# Mutating an antibody against a bacterial rhodanese domain-containing protein

Our target is a bacterial rhodanese domain-containing protein: MNILNWLPFGKVPEITVKQLNKTIDHVQILDVRTALEFRQSHIKGAINLPITQFNSAHIAKLNLDPTRPVVTICLSAHRSIPATRQLNKMNFNASQLQGGMREWWRRDQPCVKGD

Our starting antibody Fv, with each chain numbered sequentially: VH: EVQLVESGGGLIQPGGSLRLSCAASGLDFSFYLMSWVRQAPGKGLEWVSVITNVGNTNYADSVKGRFTISRDNSKNTLYLQMNSLRAEDTAVYYCARGSGAFDSWGQGTLVTVSS VL: DIQMTQSPSSLSASVGDRVTITCQASQDISSRLNWYQQKPGKAPKLLIYDASKLHTGVPSRFSGSGSGTDFTFTISSLQPEDIATYYCQQRKNLQLTFGQGTRLEIK

Co-folded model of the target and the binder:
Amino acid sequence: MNILNWLPFGKVPEITVKQLNKTIDHVQILDVRTALEFRQSHIKGAINLPITQFNSAHIAKLNLDPTRPVVTICLSAHRSIPATRQLNKMNFNASQLQGGMREWWRRDQPCVKGD
Amino acid sequence: EVQLVESGGGLIQPGGSLRLSCAASGLDFSFYLMSWVRQAPGKGLEWVSVITNVGNTNYADSVKGRFTISRDNSKNTLYLQMNSLRAEDTAVYYCARGSGAFDSWGQGTLVTVSS
Amino acid sequence: DIQMTQSPSSLSASVGDRVTITCQASQDISSRLNWYQQKPGKAPKLLIYDASKLHTGVPSRFSGSGSGTDFTFTISSLQPEDIATYYCQQRKNLQLTFGQGTRLEIK
Repeated sequence: MNILNWLPFGKVPEITVKQLNKTIDHVQILDVRTALEFRQSHIKGAINLPITQFNSAHIAKLNLDPTRPVVTICLSAHRSIPATRQLNKMNFNASQLQGGMREWWRRDQPCVKGD
Repeated sequence: EVQLVESGGGLIQPGGSLRLSCAASGLDFSFYLMSWVRQAPGKGLEWVSVITNVGNTNYADSVKGRFTISRDNSKNTLYLQMNSLRAEDTAVYYCARGSGAFDSWGQGTLVTVSS
Repeated sequence: DIQMTQSPSSLSASVGDRVTITCQASQDISSRLNWYQQKPGKAPKLLIYDASKLHTGVPSRFSGSGSGTDFTFTISSLQPEDIATYYCQQRKNLQLTFGQGTRLEIK
């Protein structure tokens, strides 16, 4: 395991809330927060895979579409850094949401509850 | 409002090299998967190559080892370096944006490989 | 590699006819198939994505169905402006192969 790939710092591709909204019907949203955080508030259509379970075997079970962008989300765009790296290492087209769910909430964007 | 404009086509002898460019505007270029698709005169569409946001690539077998796709996200430009050109590479070359499907295409640029 | 085989390679039909084109994948691609229209001298235009979803602005006479290996594209009532070549494309992986195309003419 390359430990540097799992550290929550360094540069990865990013997308803003405004950019995400322009493409939301065509992206795959992967929320790496805890299941409890996800159930309380998340973006409609997002898939939850907590960062603690974020490995190639669990990612493969999601059957992600490699031709569509993947947007990773955490609370503040730190936990999603290593998730984005792992997805791009697996030849996905992945970017993280700049500012994470905090920025989504700050801009009063719509959320849903539950699984 | 998305515009993709190919350039660099022309007449070249077999064995020669040519570099195609695709200038993109009206989109968040660095977010998207980009592709080259070609069409020989009177023939069908042939996918040539694809590149992800972070530079991971794939190629059709017919061009592997001879063609190199690249992108410069700071210039919103996609490239195709074509080496060891053959008569069967004669085609219109299209630049296309990918997000599950090719929803935006350029007009194409003609490459003719002939003695 | 995933091979895409379209049938027929060409067809003629009358205005108002129902037109059906098929596409077969050499392996299971679930619903990861697109359909394109290309008129002479023009770039292709996306009609249908994910096998059955209509792209924005595409008339409702166009439809698609299927999953796995067998896919169908239908024009419910052929119009004169539908003269074109139609292509399927698989997107299961990053080898984005097209079918051979189906040339559609009006009788």

All the structures and effects we discuss come from computational prediction, not measurement, and real binding may differ.

## Round 1: heavy-chain N53Q + light-chain R91L

We begin with heavy-chain N53Q + light-chain R91L, and the pair is predicted to bind far worse than the starting design. Heavy-chain N53, in CDR-H2, hydrogen bonds with N93, A94 and S95 on a target strand. Glutamine, one carbon longer, merely rests against N93. Light-chain R91, in CDR-L3, forms a salt bridge with target D65 and a hydrogen bond with T67, and leucine can make neither. The antibody also shifts, so we cannot apportion the blame.

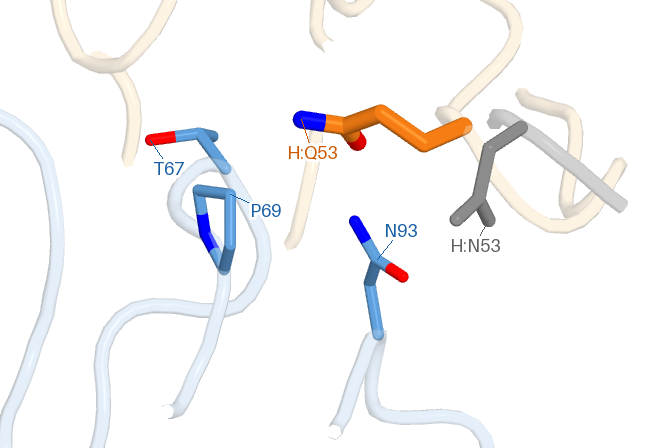
Heavy-chain N53Q near target T67, P69 and N93, with the old side chain in gray, the new one in orange and target residues in blue. The close-ups each come from a single predicted structure, whose polar contacts are dashed; the discussion ignores those that don't recur across predictions.

## Round 2: heavy-chain N56Y + light-chain L94K

Heavy-chain N56Y + light-chain L94K is computed to be strongly unfavorable. Heavy-chain N56, in CDR-H2, normally hydrogen bonds to target N91 and the backbone of N88, while light-chain L94, in CDR-L3, lies against target P66 and T67. The variant cannot be placed reliably, so we can only suspect the lost amide, the charge brought to a nonpolar contact, or both.

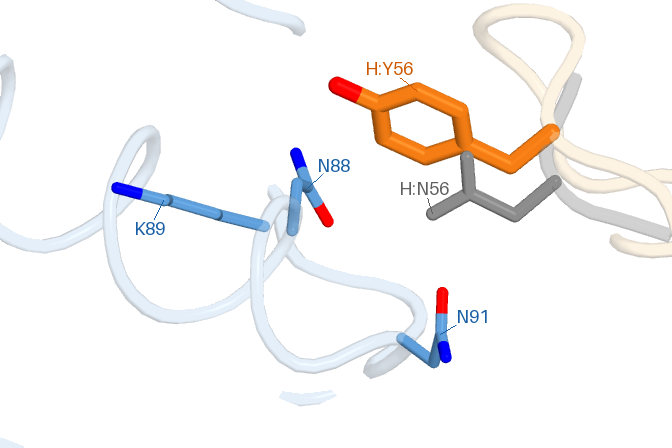
Heavy-chain N56Y overlaid on the earlier pose, beside target N88, K89 and N91.

## Round 3: heavy-chain L33P

On its own, heavy-chain L33P is predicted to destabilize the complex severely. This CDR-H1 leucine only grazes target P66, T67 and N93. Proline contacts N93, but the antibody now sits in a different orientation. Since proline restricts the backbone, I suspect an effect on the shape of the loop.

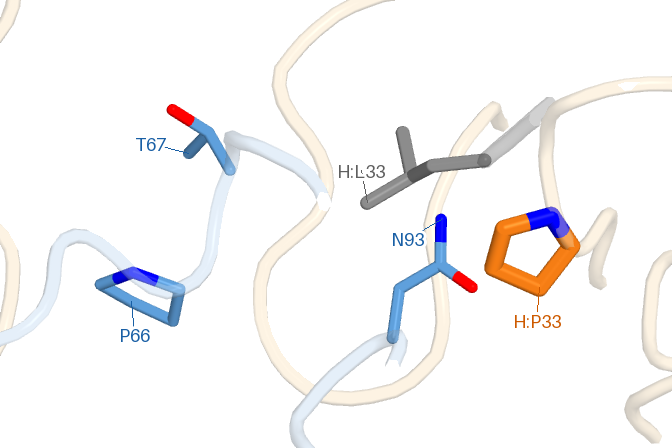
Heavy-chain L33P with target P66, T67 and N93.

## Round 4: heavy-chain Y32H + L33G

With heavy-chain Y32H + L33G, the antibody is predicted to bind much worse. Y32 only brushes target T23 and N93, and the variant has no dependable placement, so contacts explain little. Glycine and proline both remove the leucine side chain at 33, which suggests it supports CDR-H1, though histidine may contribute here.

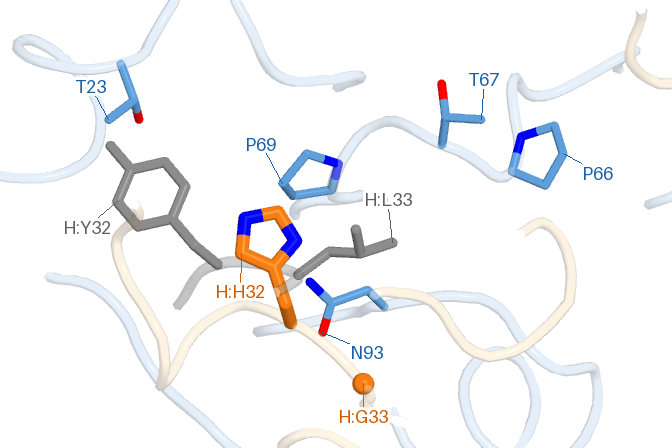
Heavy-chain Y32H + L33G with target T23, P66, T67, P69 and N93.

## Round 5: heavy-chain N53D + light-chain R32S

Next comes heavy-chain N53D + light-chain R32S, computed to be very unfavorable. Aspartate keeps the shape of asparagine, but its charged side chain cannot donate a hydrogen bond to the backbone of target A94. Light-chain R32, in CDR-L1, bonds to the backbone of target N63 and lies along D65, probably beyond serine's reach. No trustworthy pose emerges, and either mutation could be responsible.

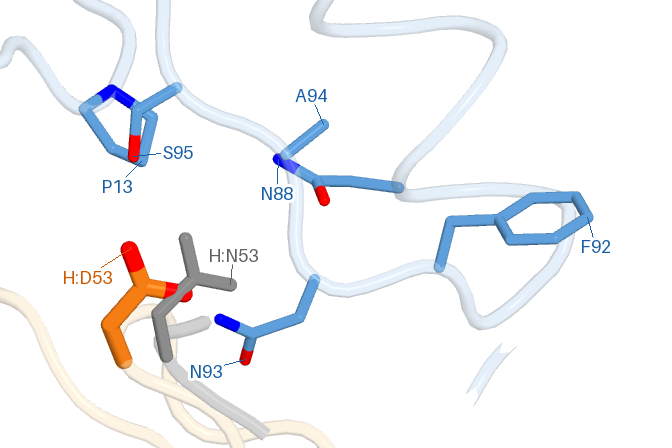
Heavy-chain N53D overlaid on the earlier pose, near target N93, A94 and S95.

## Round 6: light-chain R91Y

Light-chain R91Y is predicted to destabilize the complex greatly. Tyrosine still touches target D65 and T67, but arginine's salt bridge and hydrogen bond are gone. Removing a positive charge near target R68 apparently does not compensate. This loop seems to need polar bonding as well as contact.

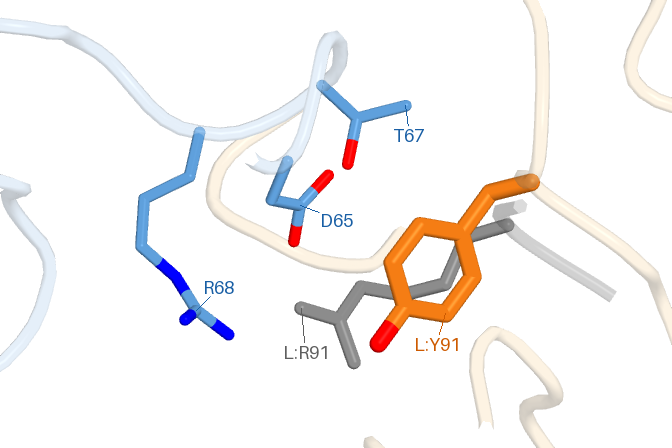
Light-chain R91Y with target D65, T67 and R68.

## Round 7: heavy-chain N53M

For heavy-chain N53M, the prediction is worse binding. Methionine retains the backbone hydrogen bond to target N93 and settles against N93 and A94, but the bonds to A94 and S95 disappear. Glutamine loses those too, which suggests this strand suits an amide of just asparagine's length.

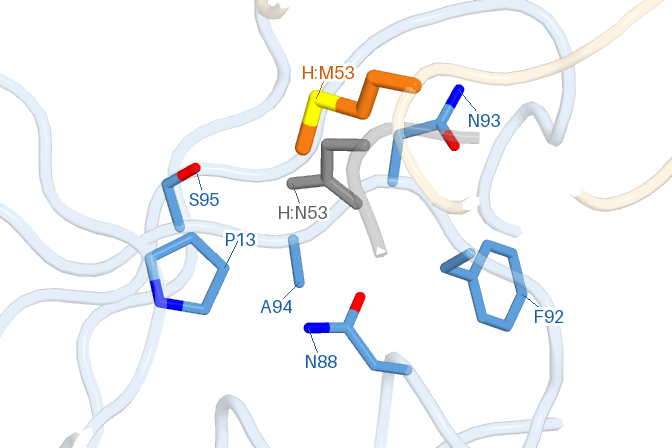
Heavy-chain N53M near target N93, A94 and S95.

## Round 8: heavy-chain N56A + light-chain R32E

Heavy-chain N56A + light-chain R32E is computed to be highly unfavorable. Alanine has no amide to offer target N88 and N91, and glutamate would put a negative charge beside target D65. Both are plausible causes, but the placement is too uncertain to confirm either.

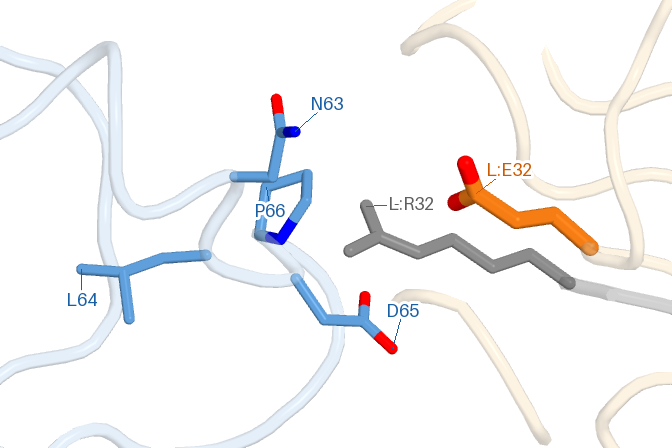
Light-chain R32E overlaid on the earlier pose, beside target N63, L64, D65 and P66.

## Round 9: heavy-chain Y32F

Heavy-chain Y32F is predicted to stabilize the complex, and becomes the best design so far. Where tyrosine only skims target T23 and N93, phenylalanine rests against P69. The sole chemical difference is a hydroxyl, so the more hydrophobic ring probably fits better beside that proline. We carry F32 forward.

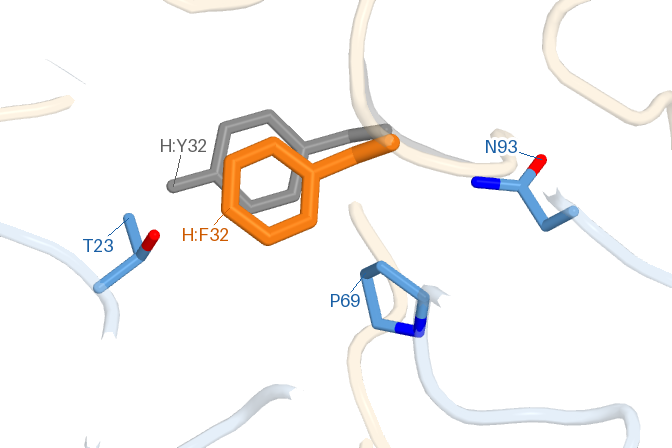
Heavy-chain Y32F with target T23, P69 and N93.

## Round 10: heavy-chain F32L + light-chain L94V

Against that new best, heavy-chain F32L + light-chain L94V is predicted to bind far worse. Leucine at 32 finds no lasting target contact, and the shorter valine keeps target P66 but loses T67. As the antibody shifts, heavy-chain F31 also leaves target V27, P69 and V71. Hydrophobicity alone seems insufficient, although we cannot separate the two mutations.

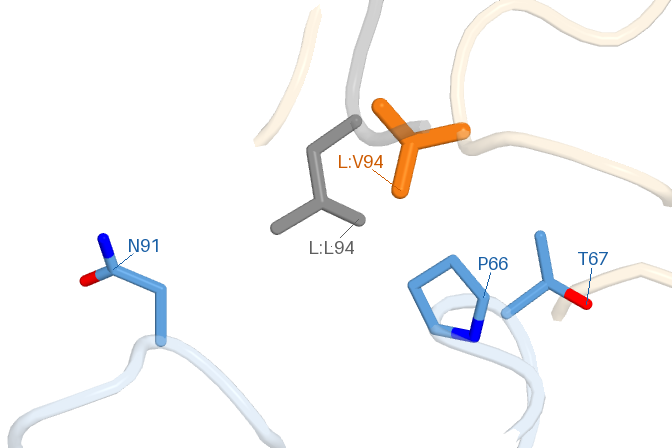
Light-chain L94V with target P66, T67 and N91.

## Round 11: heavy-chain F31V + N53E

Heavy-chain F31V + N53E is predicted to destabilize the complex substantially. F31, in CDR-H1, nestles among target I15, T23, V27, P69, V71 and S95, a largely hydrophobic pocket. Valine reaches only Q19 and T23. Glutamate at 53 hydrogen bonds to target N93 but gives up A94 and S95. A new salt bridge between heavy-chain D28 and target K22 does not offset the combined loss.

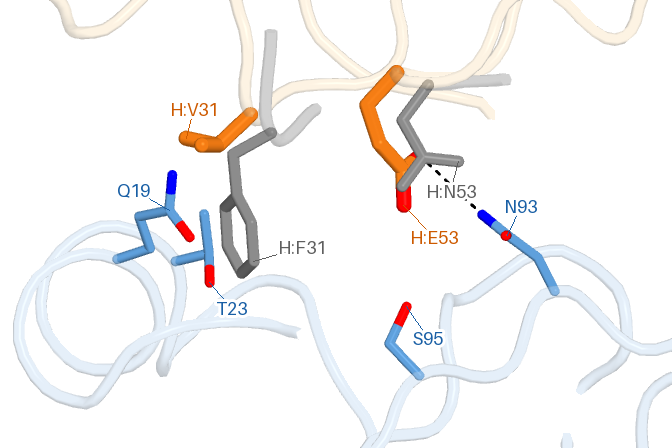
Heavy-chain F31V + N53E with target Q19, T23, N93 and S95, the old binder overlaid on the new pose.

## Round 12: heavy-chain N56F

By itself, heavy-chain N56F is computed to be strongly unfavorable. Phenylalanine cannot reproduce the side-chain hydrogen bonds to target N88 and N91, and the complex has no reliable pose. Tyrosine, alanine and phenylalanine differ widely, yet all lack the amide, which makes its loss the simplest shared explanation.

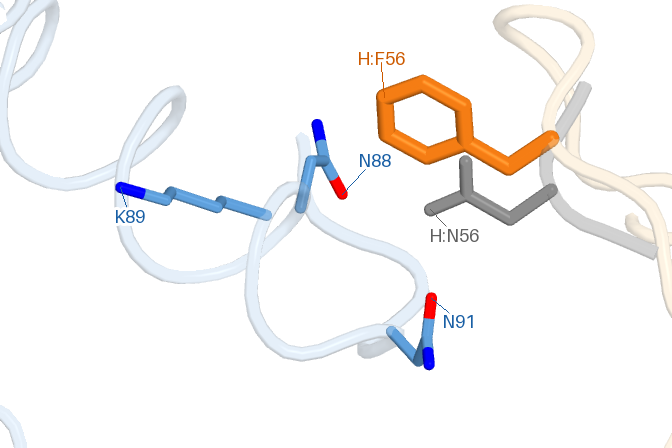
Heavy-chain N56F overlaid on the earlier pose, beside target N88, K89 and N91.

## Round 13: light-chain K92I

The antibody with light-chain K92I is predicted to bind much worse. This CDR-L3 lysine is only marginally in contact with target N63 and P66. The variant docks differently, with isoleucine faintly touching target K89 and N91. Such light contacts do not explain so large an effect.

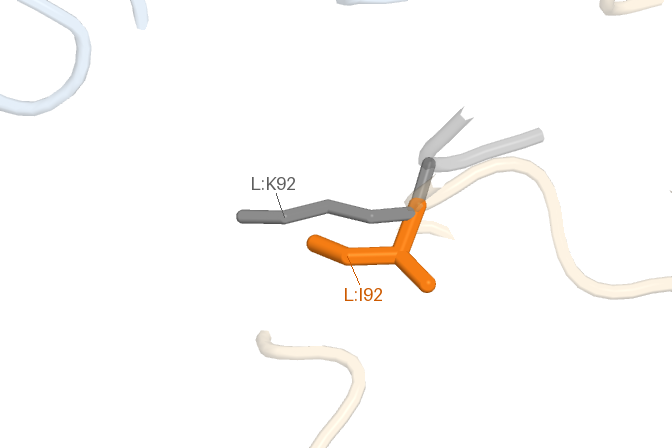
Light-chain K92I, with no target residue close enough to be drawn.

## Round 14: heavy-chain F31L

Heavy-chain F31L is predicted to destabilize the complex sharply. Leucine keeps target I15, T23 and P69, along with the backbone hydrogen bond to N93, but no longer reaches V27, V71 or S95. Taken with valine, this suggests that smaller aliphatic side chains leave the pocket underfilled.

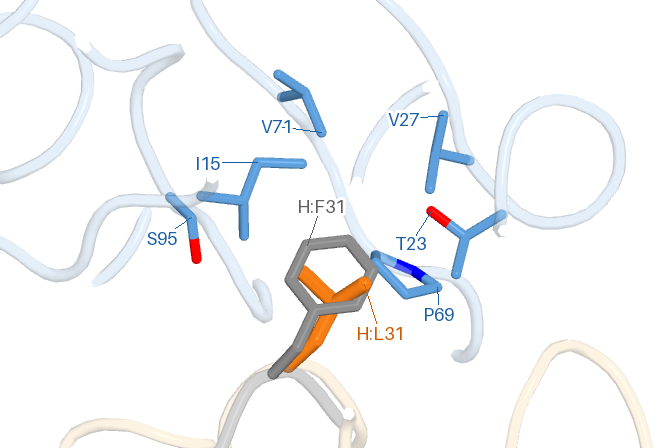
Heavy-chain F31L with target I15, T23, V27, P69, V71 and S95.

## Round 15: heavy-chain S99A + light-chain R91H

Heavy-chain S99A + light-chain R91H is computed to be favorable relative to the best design so far, and we keep both. In CDR-H3, serine hovers near target H26 and T67 through P69, whereas alanine sits against T67. Histidine gives up the salt bridge but hydrogen bonds to both target D65 and T67, which neither leucine nor tyrosine manages. Heavy-chain L33 also gains contact with target R68. Polar bonding at 91 may therefore matter more than charge, but neither mutation can claim the gain alone.

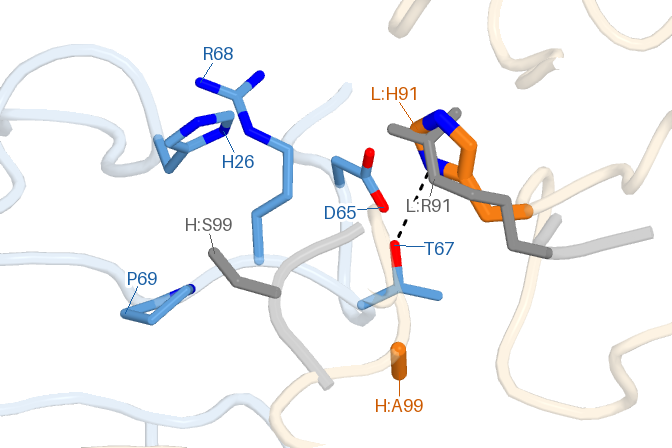
Heavy-chain S99A + light-chain R91H with target H26, D65, T67, R68 and P69.

## The resulting design

The best design overall carries heavy-chain Y32F + S99A + light-chain R91H. It has a confidently modelled interface and is predicted to bind far better than the start.

Here is its sequence: VH: EVQLVESGGGLIQPGGSLRLSCAASGLDFSFFLMSWVRQAPGKGLEWVSVITNVGNTNYADSVKGRFTISRDNSKNTLYLQMNSLRAEDTAVYYCARGAGAFDSWGQGTLVTVSS VL: DIQMTQSPSSLSASVGDRVTITCQASQDISSRLNWYQQKPGKAPKLLIYDASKLHTGVPSRFSGSGSGTDFTFTISSLQPEDIATYYCQQHKNLQLTFGQGTRLEIK

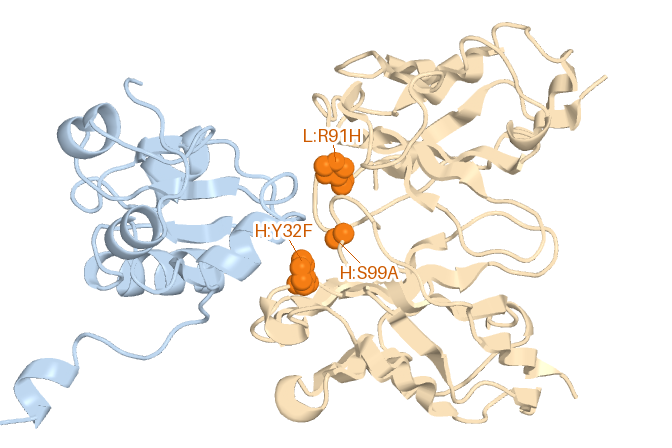
The whole final complex, with the target in pale blue, the antibody in pale orange and the mutated side chains as orange spheres.

## What this target wants

So what do the predictions favor? On the heavy chain, they favor phenylalanine at 31 to fill the pocket around target I15, V27, P69 and V71. Beside it, they prefer phenylalanine to tyrosine at 32, and leucine at 33. They also favor asparagine at 53 for the target's N93 to S95 strand, and at 56 for target N88 and N91.

Along the target's N63 to P69 loop, they favor a light-chain residue at 91 that hydrogen bonds to D65 and T67. Histidine does this in the best design, paired with a small alanine at heavy-chain 99. Light-chain R32 and L94 look worth keeping, though both are only changed in pairs, and so does light-chain K92, for unclear reasons.

The predictions argue against shrinking heavy-chain 31, putting proline at heavy-chain 33, or exchanging these polar bonds for hydrophobic bulk.